# Designing a nanobody against a Sel1 repeat protein from Arundo donax

The target is a Sel1 repeat family protein from Arundo donax, possibly just one domain of it: MYNISLCYNFGEGLAHDPVRAKKWLQLAADCGHKKALYECGIKLCAAGDKVKSLTYLELATRRGETAAAHMRDVIIESLSVANAQRALSDADKWKPRALHPRR

The starting nanobody (VHH) is: QVQLVESGGGLVQAGGSLRLSCAASGRSISGYSMAWFRQAPGKEREFVAAVNSGGSTDYADSVKGRFTISRDNAKNTVFLQMNSLKPEDTAVYYCAASLRRRLSRETPSYHYWGQGTQVTVSS

A model of the two together, with the target as the first chain:
Amino acid sequence: MYNISLCYNFGEGLAHDPVRAKKWLQLAADCGHKKALYECGIKLCAAGDKVKSLTYLELATRRGETAAAHMRDVIIESLSVANAQRALSDADKWKPRALHPRR
Amino acid sequence: QVQLVESGGGLVQAGGSLRLSCAASGRSISGYSMAWFRQAPGKEREFVAAVNSGGSTDYADSVKGRFTISRDNAKNTVFLQMNSLKPEDTAVYYCAASLRRRLSRETPSYHYWGQGTQVTVSS
């Protein structure tokens, strides 16, 4: 999913398709892929949603994406304690989407 | 912003005691989980002890019964009382703080770190 996202976004070997790249990136993040969580966190910060960005960056950091930790800590400094704690509580409640749905 | 400064490290004989202090500034630590980690030369940083805002504690097995973490929110300070010290306790000791309310033994869960204080236990 994440590698397919990169292929569509940069047009490597296929036609450039940023819309499909975004869709695959989000699916990979929903499944808990650490690089996808990190990229989603970056995009949310750029869009101004620092609270949700912190949740994604925290998830990426916990899953071993060490590059996410620096940006996470920068965002923490720009948020109130209450908003940062809310984002971290959301990360504690977050569960990855199952690839194979169950009844 | 939270800044953390450790003190109280030094040289001590095996079997002795030390008390480390971590002075926090910038914000009150009353809502934070606080922890001590240590790092010996050539090793990864390892968990020692933690205390959450509600006073619940966790200790690494290697220090349980010998070390006591405590906090004084009025002084914005965290302590590590280290008794019955052994040469394997030799390390740089780091104070850490987390906005996460659940205690964790993992370094990525901690958002603020001190510069460390050296503890050396001689045989």

The site is mostly helical and mixes charged residues (R62, R72, E77, D92) with nonpolar ones (I76, V81) and the polar Q85. Numbering runs sequentially along each chain, with no antibody scheme. All structures and effects on binding here come from computation, and none has been measured.

The nanobody initially binds mostly through CDR3, where L99 and R101 meet the target's Q85, R100 reaches D92, P108 and H111 meet R72, and Y112 reaches E77. CDR1 adds R27 against the target's V81 and a backbone hydrogen bond from G31 to Q85, while framework residue Q1 rests on E77. Each variant is built on and compared with the baseline, meaning the best design so far.

## R100Q and H111F

This CDR3 pair is predicted to impair binding. In the baseline, R100 forms a salt bridge with the target's D92 and lies against R62 despite their like charges, while H111 rests on R72 and I76. Glutamine gives up the charge needed for that bridge, and phenylalanine replaces a polar ring with a larger, nonpolar one. The variant has no reliable pose, and either substitution could be responsible.

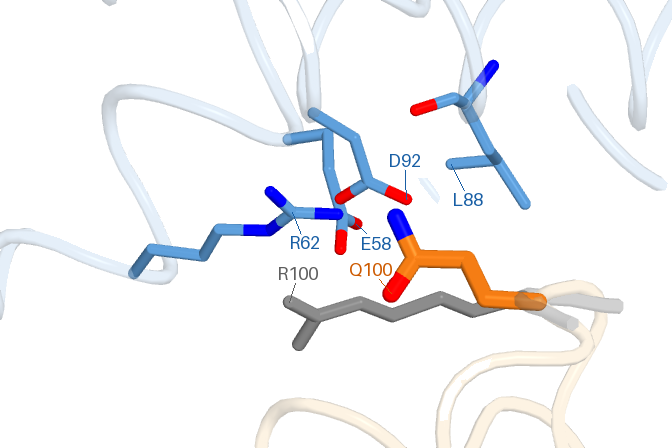
R100Q laid onto the baseline pose near E58, R62, L88 and D92, with the old side chain gray, the new one orange and target residues blue. Dashes in these pictures mark polar contacts in a single prediction; the discussion ignores those that don't recur across predictions.

## P108V and Y112R

Predicted binding improves greatly with these two CDR3 substitutions. V108 keeps proline's backbone hydrogen bond to the target's R72 and adds packing against T61, whose methyl group suits a small branched hydrocarbon. At 112, tyrosine's hydrogen bond to the target's E77 becomes an arginine salt bridge. Both are plausible gains, though their shares cannot be separated, and both enter the baseline.

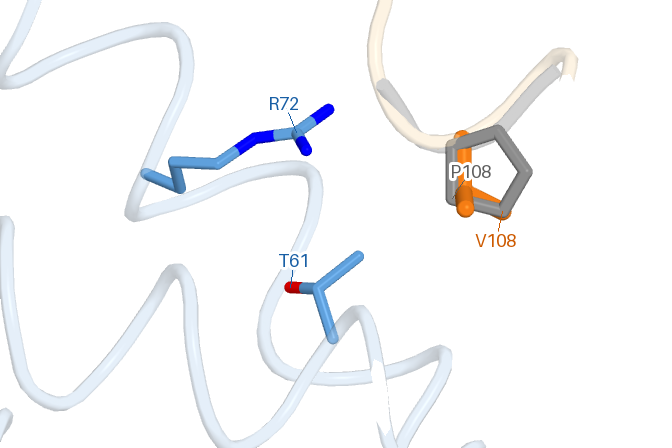
P108V with the target's T61 and R72.

## S109T and Y110F

Adding a methyl at 109 and removing a hydroxyl at 110 leaves predicted binding about the same. Both CDR3 positions only graze the target's R72, before and after, which fits their tolerance of conservative changes. Elsewhere, R27 gains a hydrogen bond to the target's E77 backbone and H111 gains packing on R72, while R100 loses its packing on R62. The baseline stays as it is.

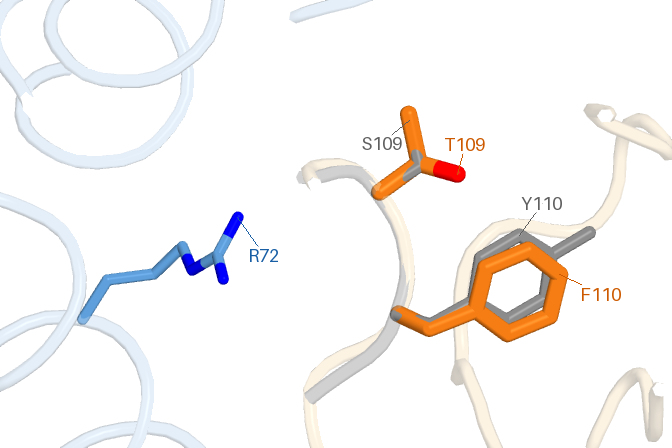
S109T and Y110F beside the target's R72.

## R27Y and R100K

Together, these are predicted to impair binding severely. In the baseline, R27 of CDR1 hydrogen-bonds to the backbone of L79 in a target loop, and R100 lies along R62 and L88 while pairing with D92. Tyrosine is much less flexible than arginine, and lysine keeps the charge but is shorter and lacks the flat guanidinium group. No dependable pose emerges to show which difference matters.

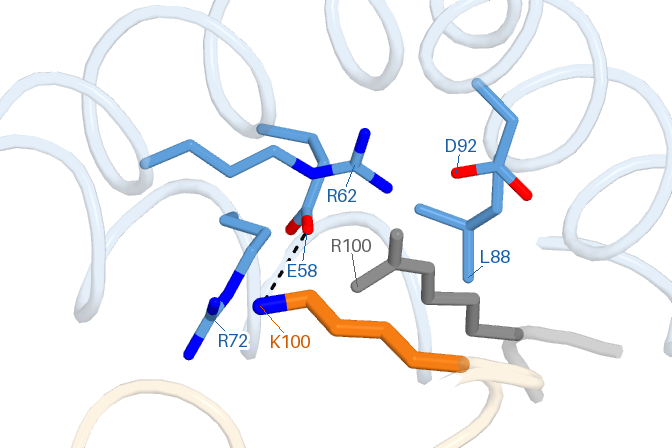
R100K among the target's E58, R62, R72, L88 and D92.

## R27G and R102L

The model predicts that this combination impairs binding. With no side chain, G27 loses the hydrogen bond to the target's L79 and makes no lasting contact, and L99 also loses its packing on V81. In CDR3, L102 packs on the target's D92 as arginine did, but offers the acid no complementary charge. Either change could contribute, and neither is kept.

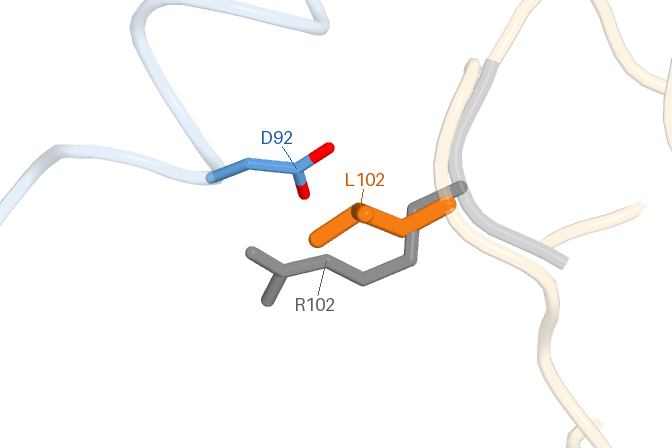
R102L next to the target's D92.

## L99I and R100I

Placing isoleucine at both CDR3 positions is predicted to impair binding sharply. L99 normally sits against the target's V81 and Q85, and isoleucine moves the branch point closer to the backbone, which may spoil that fit. At 100, it cannot form a salt bridge with the target's D92. These remain inferences, since the model cannot place the variant with confidence.

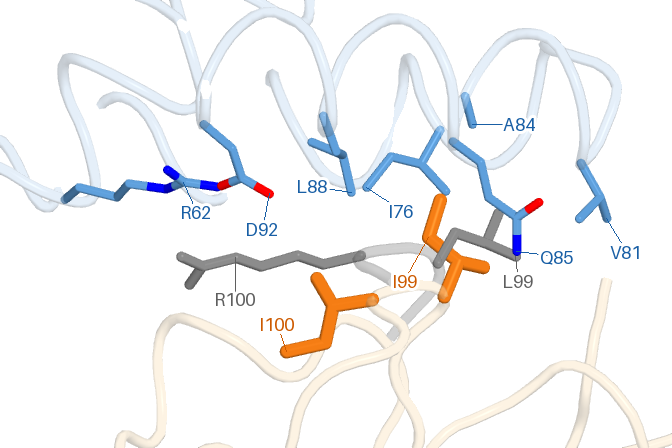
L99I and R100I with the target's R62, I76, V81, A84, Q85, L88 and D92.

## R27Y

On its own, R27Y is predicted to impair binding heavily, leaving no trustworthy pose. Arginine's long, flexible side chain delivers a hydrogen bond donor to the backbone of the target's L79, and a rigid ring probably cannot reproduce that geometry. This substitution is enough to account for the earlier R27Y and R100K result, so that pair says little about lysine at 100.

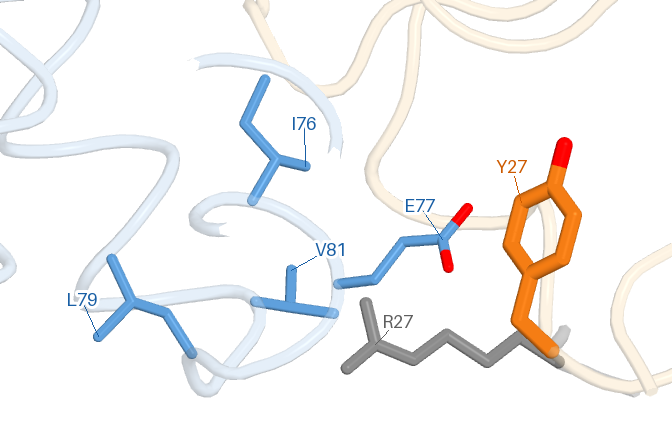
R27Y laid onto the baseline pose near the target's I76, E77, L79 and V81.

## L99Q

A large impairment of binding is predicted for L99Q. Glutamine is close to leucine in size, but puts a polar amide where a hydrocarbon packed against the target's V81 and Q85. The pose becomes uncertain. Because this is the only substitution, it shows that position 99 is sensitive in its own right, probably because it needs a nonpolar surface.

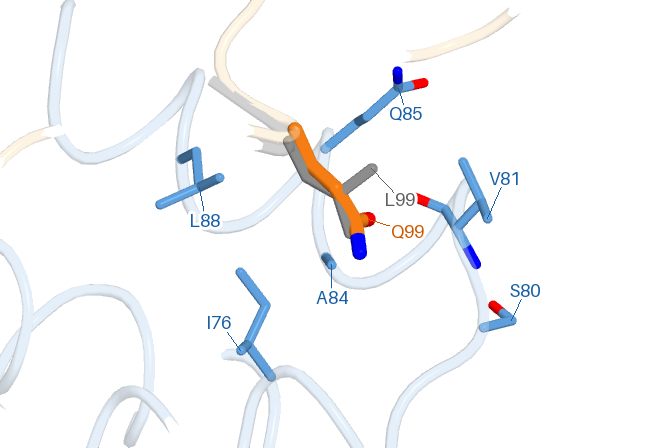
L99Q amid the target's I76, S80, V81, A84, Q85 and L88.

## L99I and R100K

This chemically conservative pair is predicted to impair binding greatly, and it yields no reliable pose. Hydrophobicity is preserved at 99, facing the target's V81 and Q85, and positive charge is preserved at 100, facing D92. Shape or reach therefore seems to matter at one or both positions.

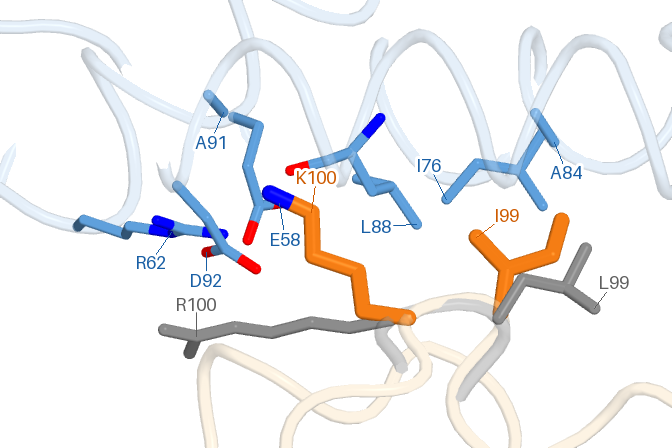
R100K and L99I laid onto the baseline pose near the target's E58, R62, I76, A84, L88, A91 and D92.

## L99F and H111N

Here the prediction is that binding is strongly impaired. Phenylalanine may be too bulky for leucine's place against the target's V81 and Q85. Asparagine removes the H111 ring, which in this baseline rests on the target's D73 and I76. With two changes and no settled pose, the cause stays open.

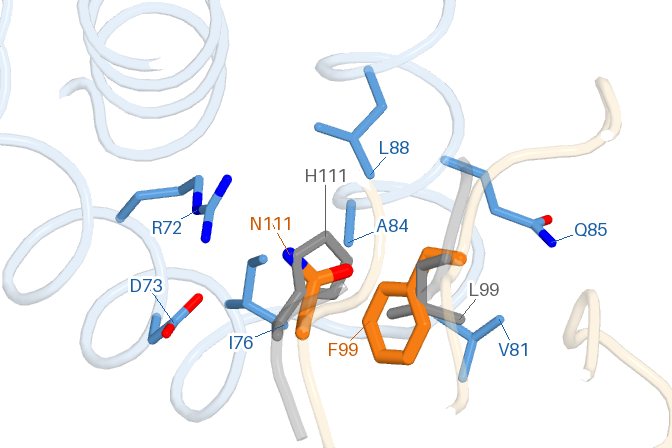
L99F and H111N with the target's R72, D73, I76, V81, A84, Q85 and L88.

## R102K and S109T

These two CDR3 substitutions are predicted to improve binding. K102 packs on the target's D92 as arginine did and keeps a positive charge there. T109 no longer has even serine's faint contact with R72, and R100 loses its packing on R62. The contacts do not explain the gain. S109T also appeared in a neutral pair, but that does not isolate R102K, so both get the credit and both join the baseline.

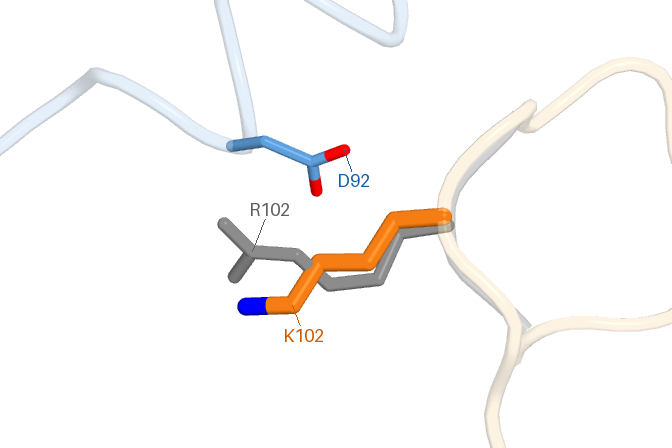
R102K beside the target's D92.

## R101N

Asparagine at CDR3 position 101 is predicted to impair binding. R101 hydrogen-bonds to the target's Q85 and packs against it, whereas the shorter N101 makes no persistent contact. R100 regains its packing on R62, but the variant still falls short and the baseline is unchanged.

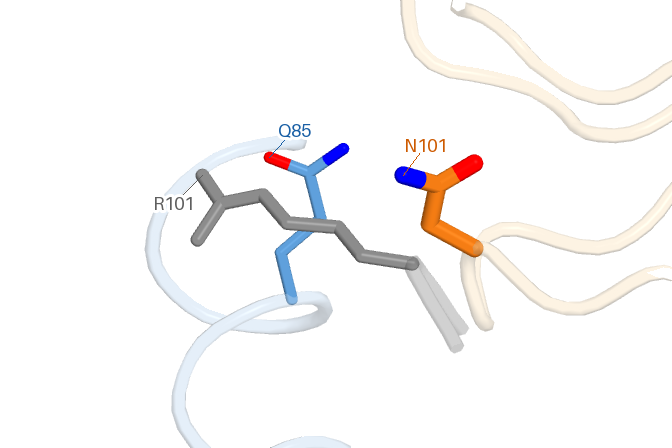
R101N near the target's Q85.

## R101Y

Tyrosine at the same position is predicted to improve binding. Its contacts change just as asparagine's did: the hydrogen bond and packing with the target's Q85 go, nothing steady replaces them, and R100 again packs on R62. Contacts alone therefore cannot explain the opposite outcomes. Perhaps a large side chain supports the CDR3 conformation better than a small one. R101Y is carried forward.

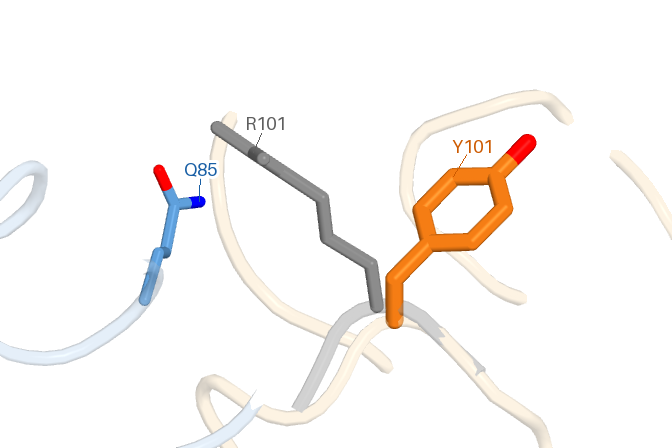
R101Y near the target's Q85.

## L99Y and R100Y

Two tyrosines here are predicted to impair binding by a wide margin, and the model finds no convincing pose. One puts a large ring with a polar tip where leucine met the target's V81 and Q85. The other removes the charge that paired with D92 and reshapes the side chain lying along R62 and L88. Crowding and the lost salt bridge are both plausible causes.

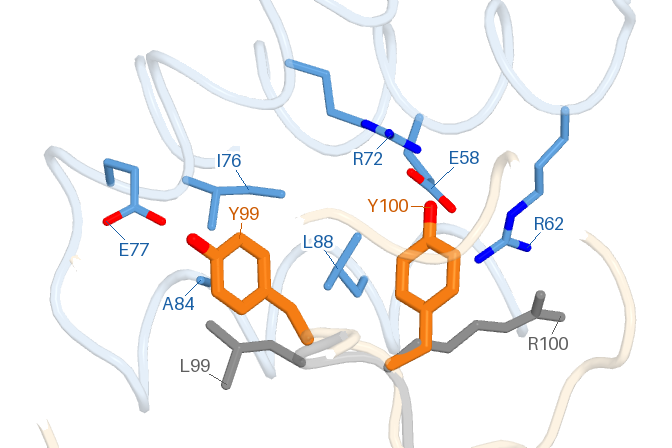
R100Y and L99Y laid onto the baseline pose near the target's E58, R62, R72, I76, E77, A84 and L88.

## Y110G

Removing this CDR3 side chain is predicted to impair binding severely. Y110 only brushes the target's R72, so direct contact hardly explains why the pose becomes unreliable. Phenylalanine was tolerated here alongside S109T, which suggests that the ring helps hold the loop in shape. Glycine would remove that support and make the backbone more flexible.

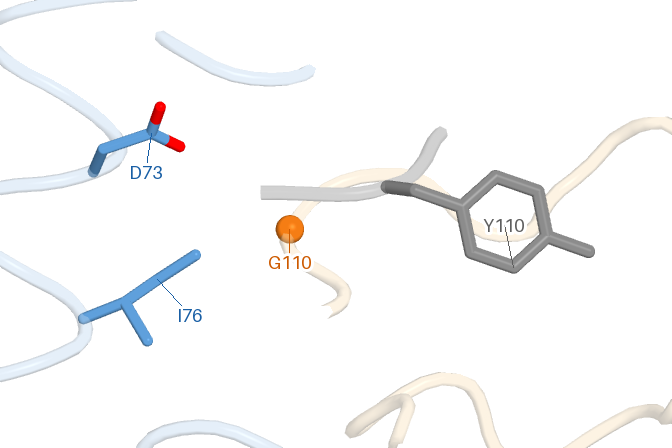
Y110G with the target's D73 and I76.

## R100P and K102R

For this pair, binding is predicted to be greatly impaired, with no dependable pose. Proline cannot supply R100's salt bridge to the target's D92 or its reach along R62 and L88, and it constrains the backbone. K102 makes only slight contact with D92, and arginine at 102 was compatible with earlier baselines. R100P is thus the likelier cause, although it is not tested alone.

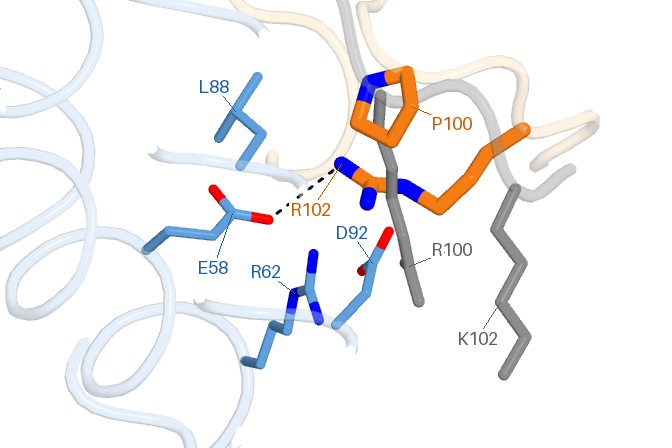
R100P and K102R with the target's E58, R62, L88 and D92.

## The resulting design

The best design carries R101Y, R102K, P108V, S109T and Y112R, all in CDR3. It has a confidently modelled interface and is predicted to bind far better than the start.

Its sequence is: QVQLVESGGGLVQAGGSLRLSCAASGRSISGYSMAWFRQAPGKEREFVAAVNSGGSTDYADSVKGRFTISRDNAKNTVFLQMNSLKPEDTAVYYCAASLRYKLSRETVTYHRWGQGTQVTVSS

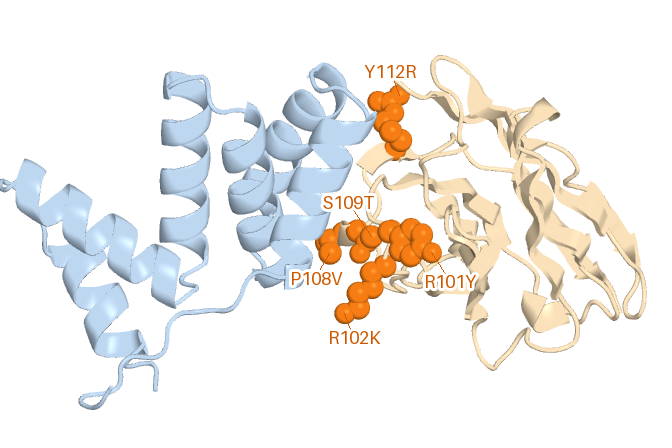
The whole final complex, with the target pale blue, the binder pale orange and side chains that differ from the start shown as orange spheres.

## What this target wants from a binder

The predictions favor leucine at binder position 99, against the target's V81 and Q85, and arginine at 27, reaching the L79 backbone and packing on V81. They also favor arginine at 100, which pairs with D92 and lies along R62 and L88. Every variant that alters 100 fares worse, though each carries a second substitution. The same caveat applies to H111, which rests on the target's I76. Backbone hydrogen bonds from Q1 to E77, G31 to Q85 and V108 to R72 further anchor the nanobody.

The largest predicted gain comes from valine at 108, packing on the target's T61, together with arginine at 112. The latter's salt bridge to E77 is not among the final model's contacts, so it is the less certain feature. Tyrosine at 101, the K102 and T109 pair, and an aromatic ring at 110 are also favored, possibly for their effect on loop shape.

The predictions argue against tyrosine at 27, glutamine at 99, asparagine at 101 and glycine at 110, each of which is harmful alone. They also discourage even conservative replacement of the L99 and R100 pair, and warn against stripping a CDR3 side chain just because it makes little contact with the target.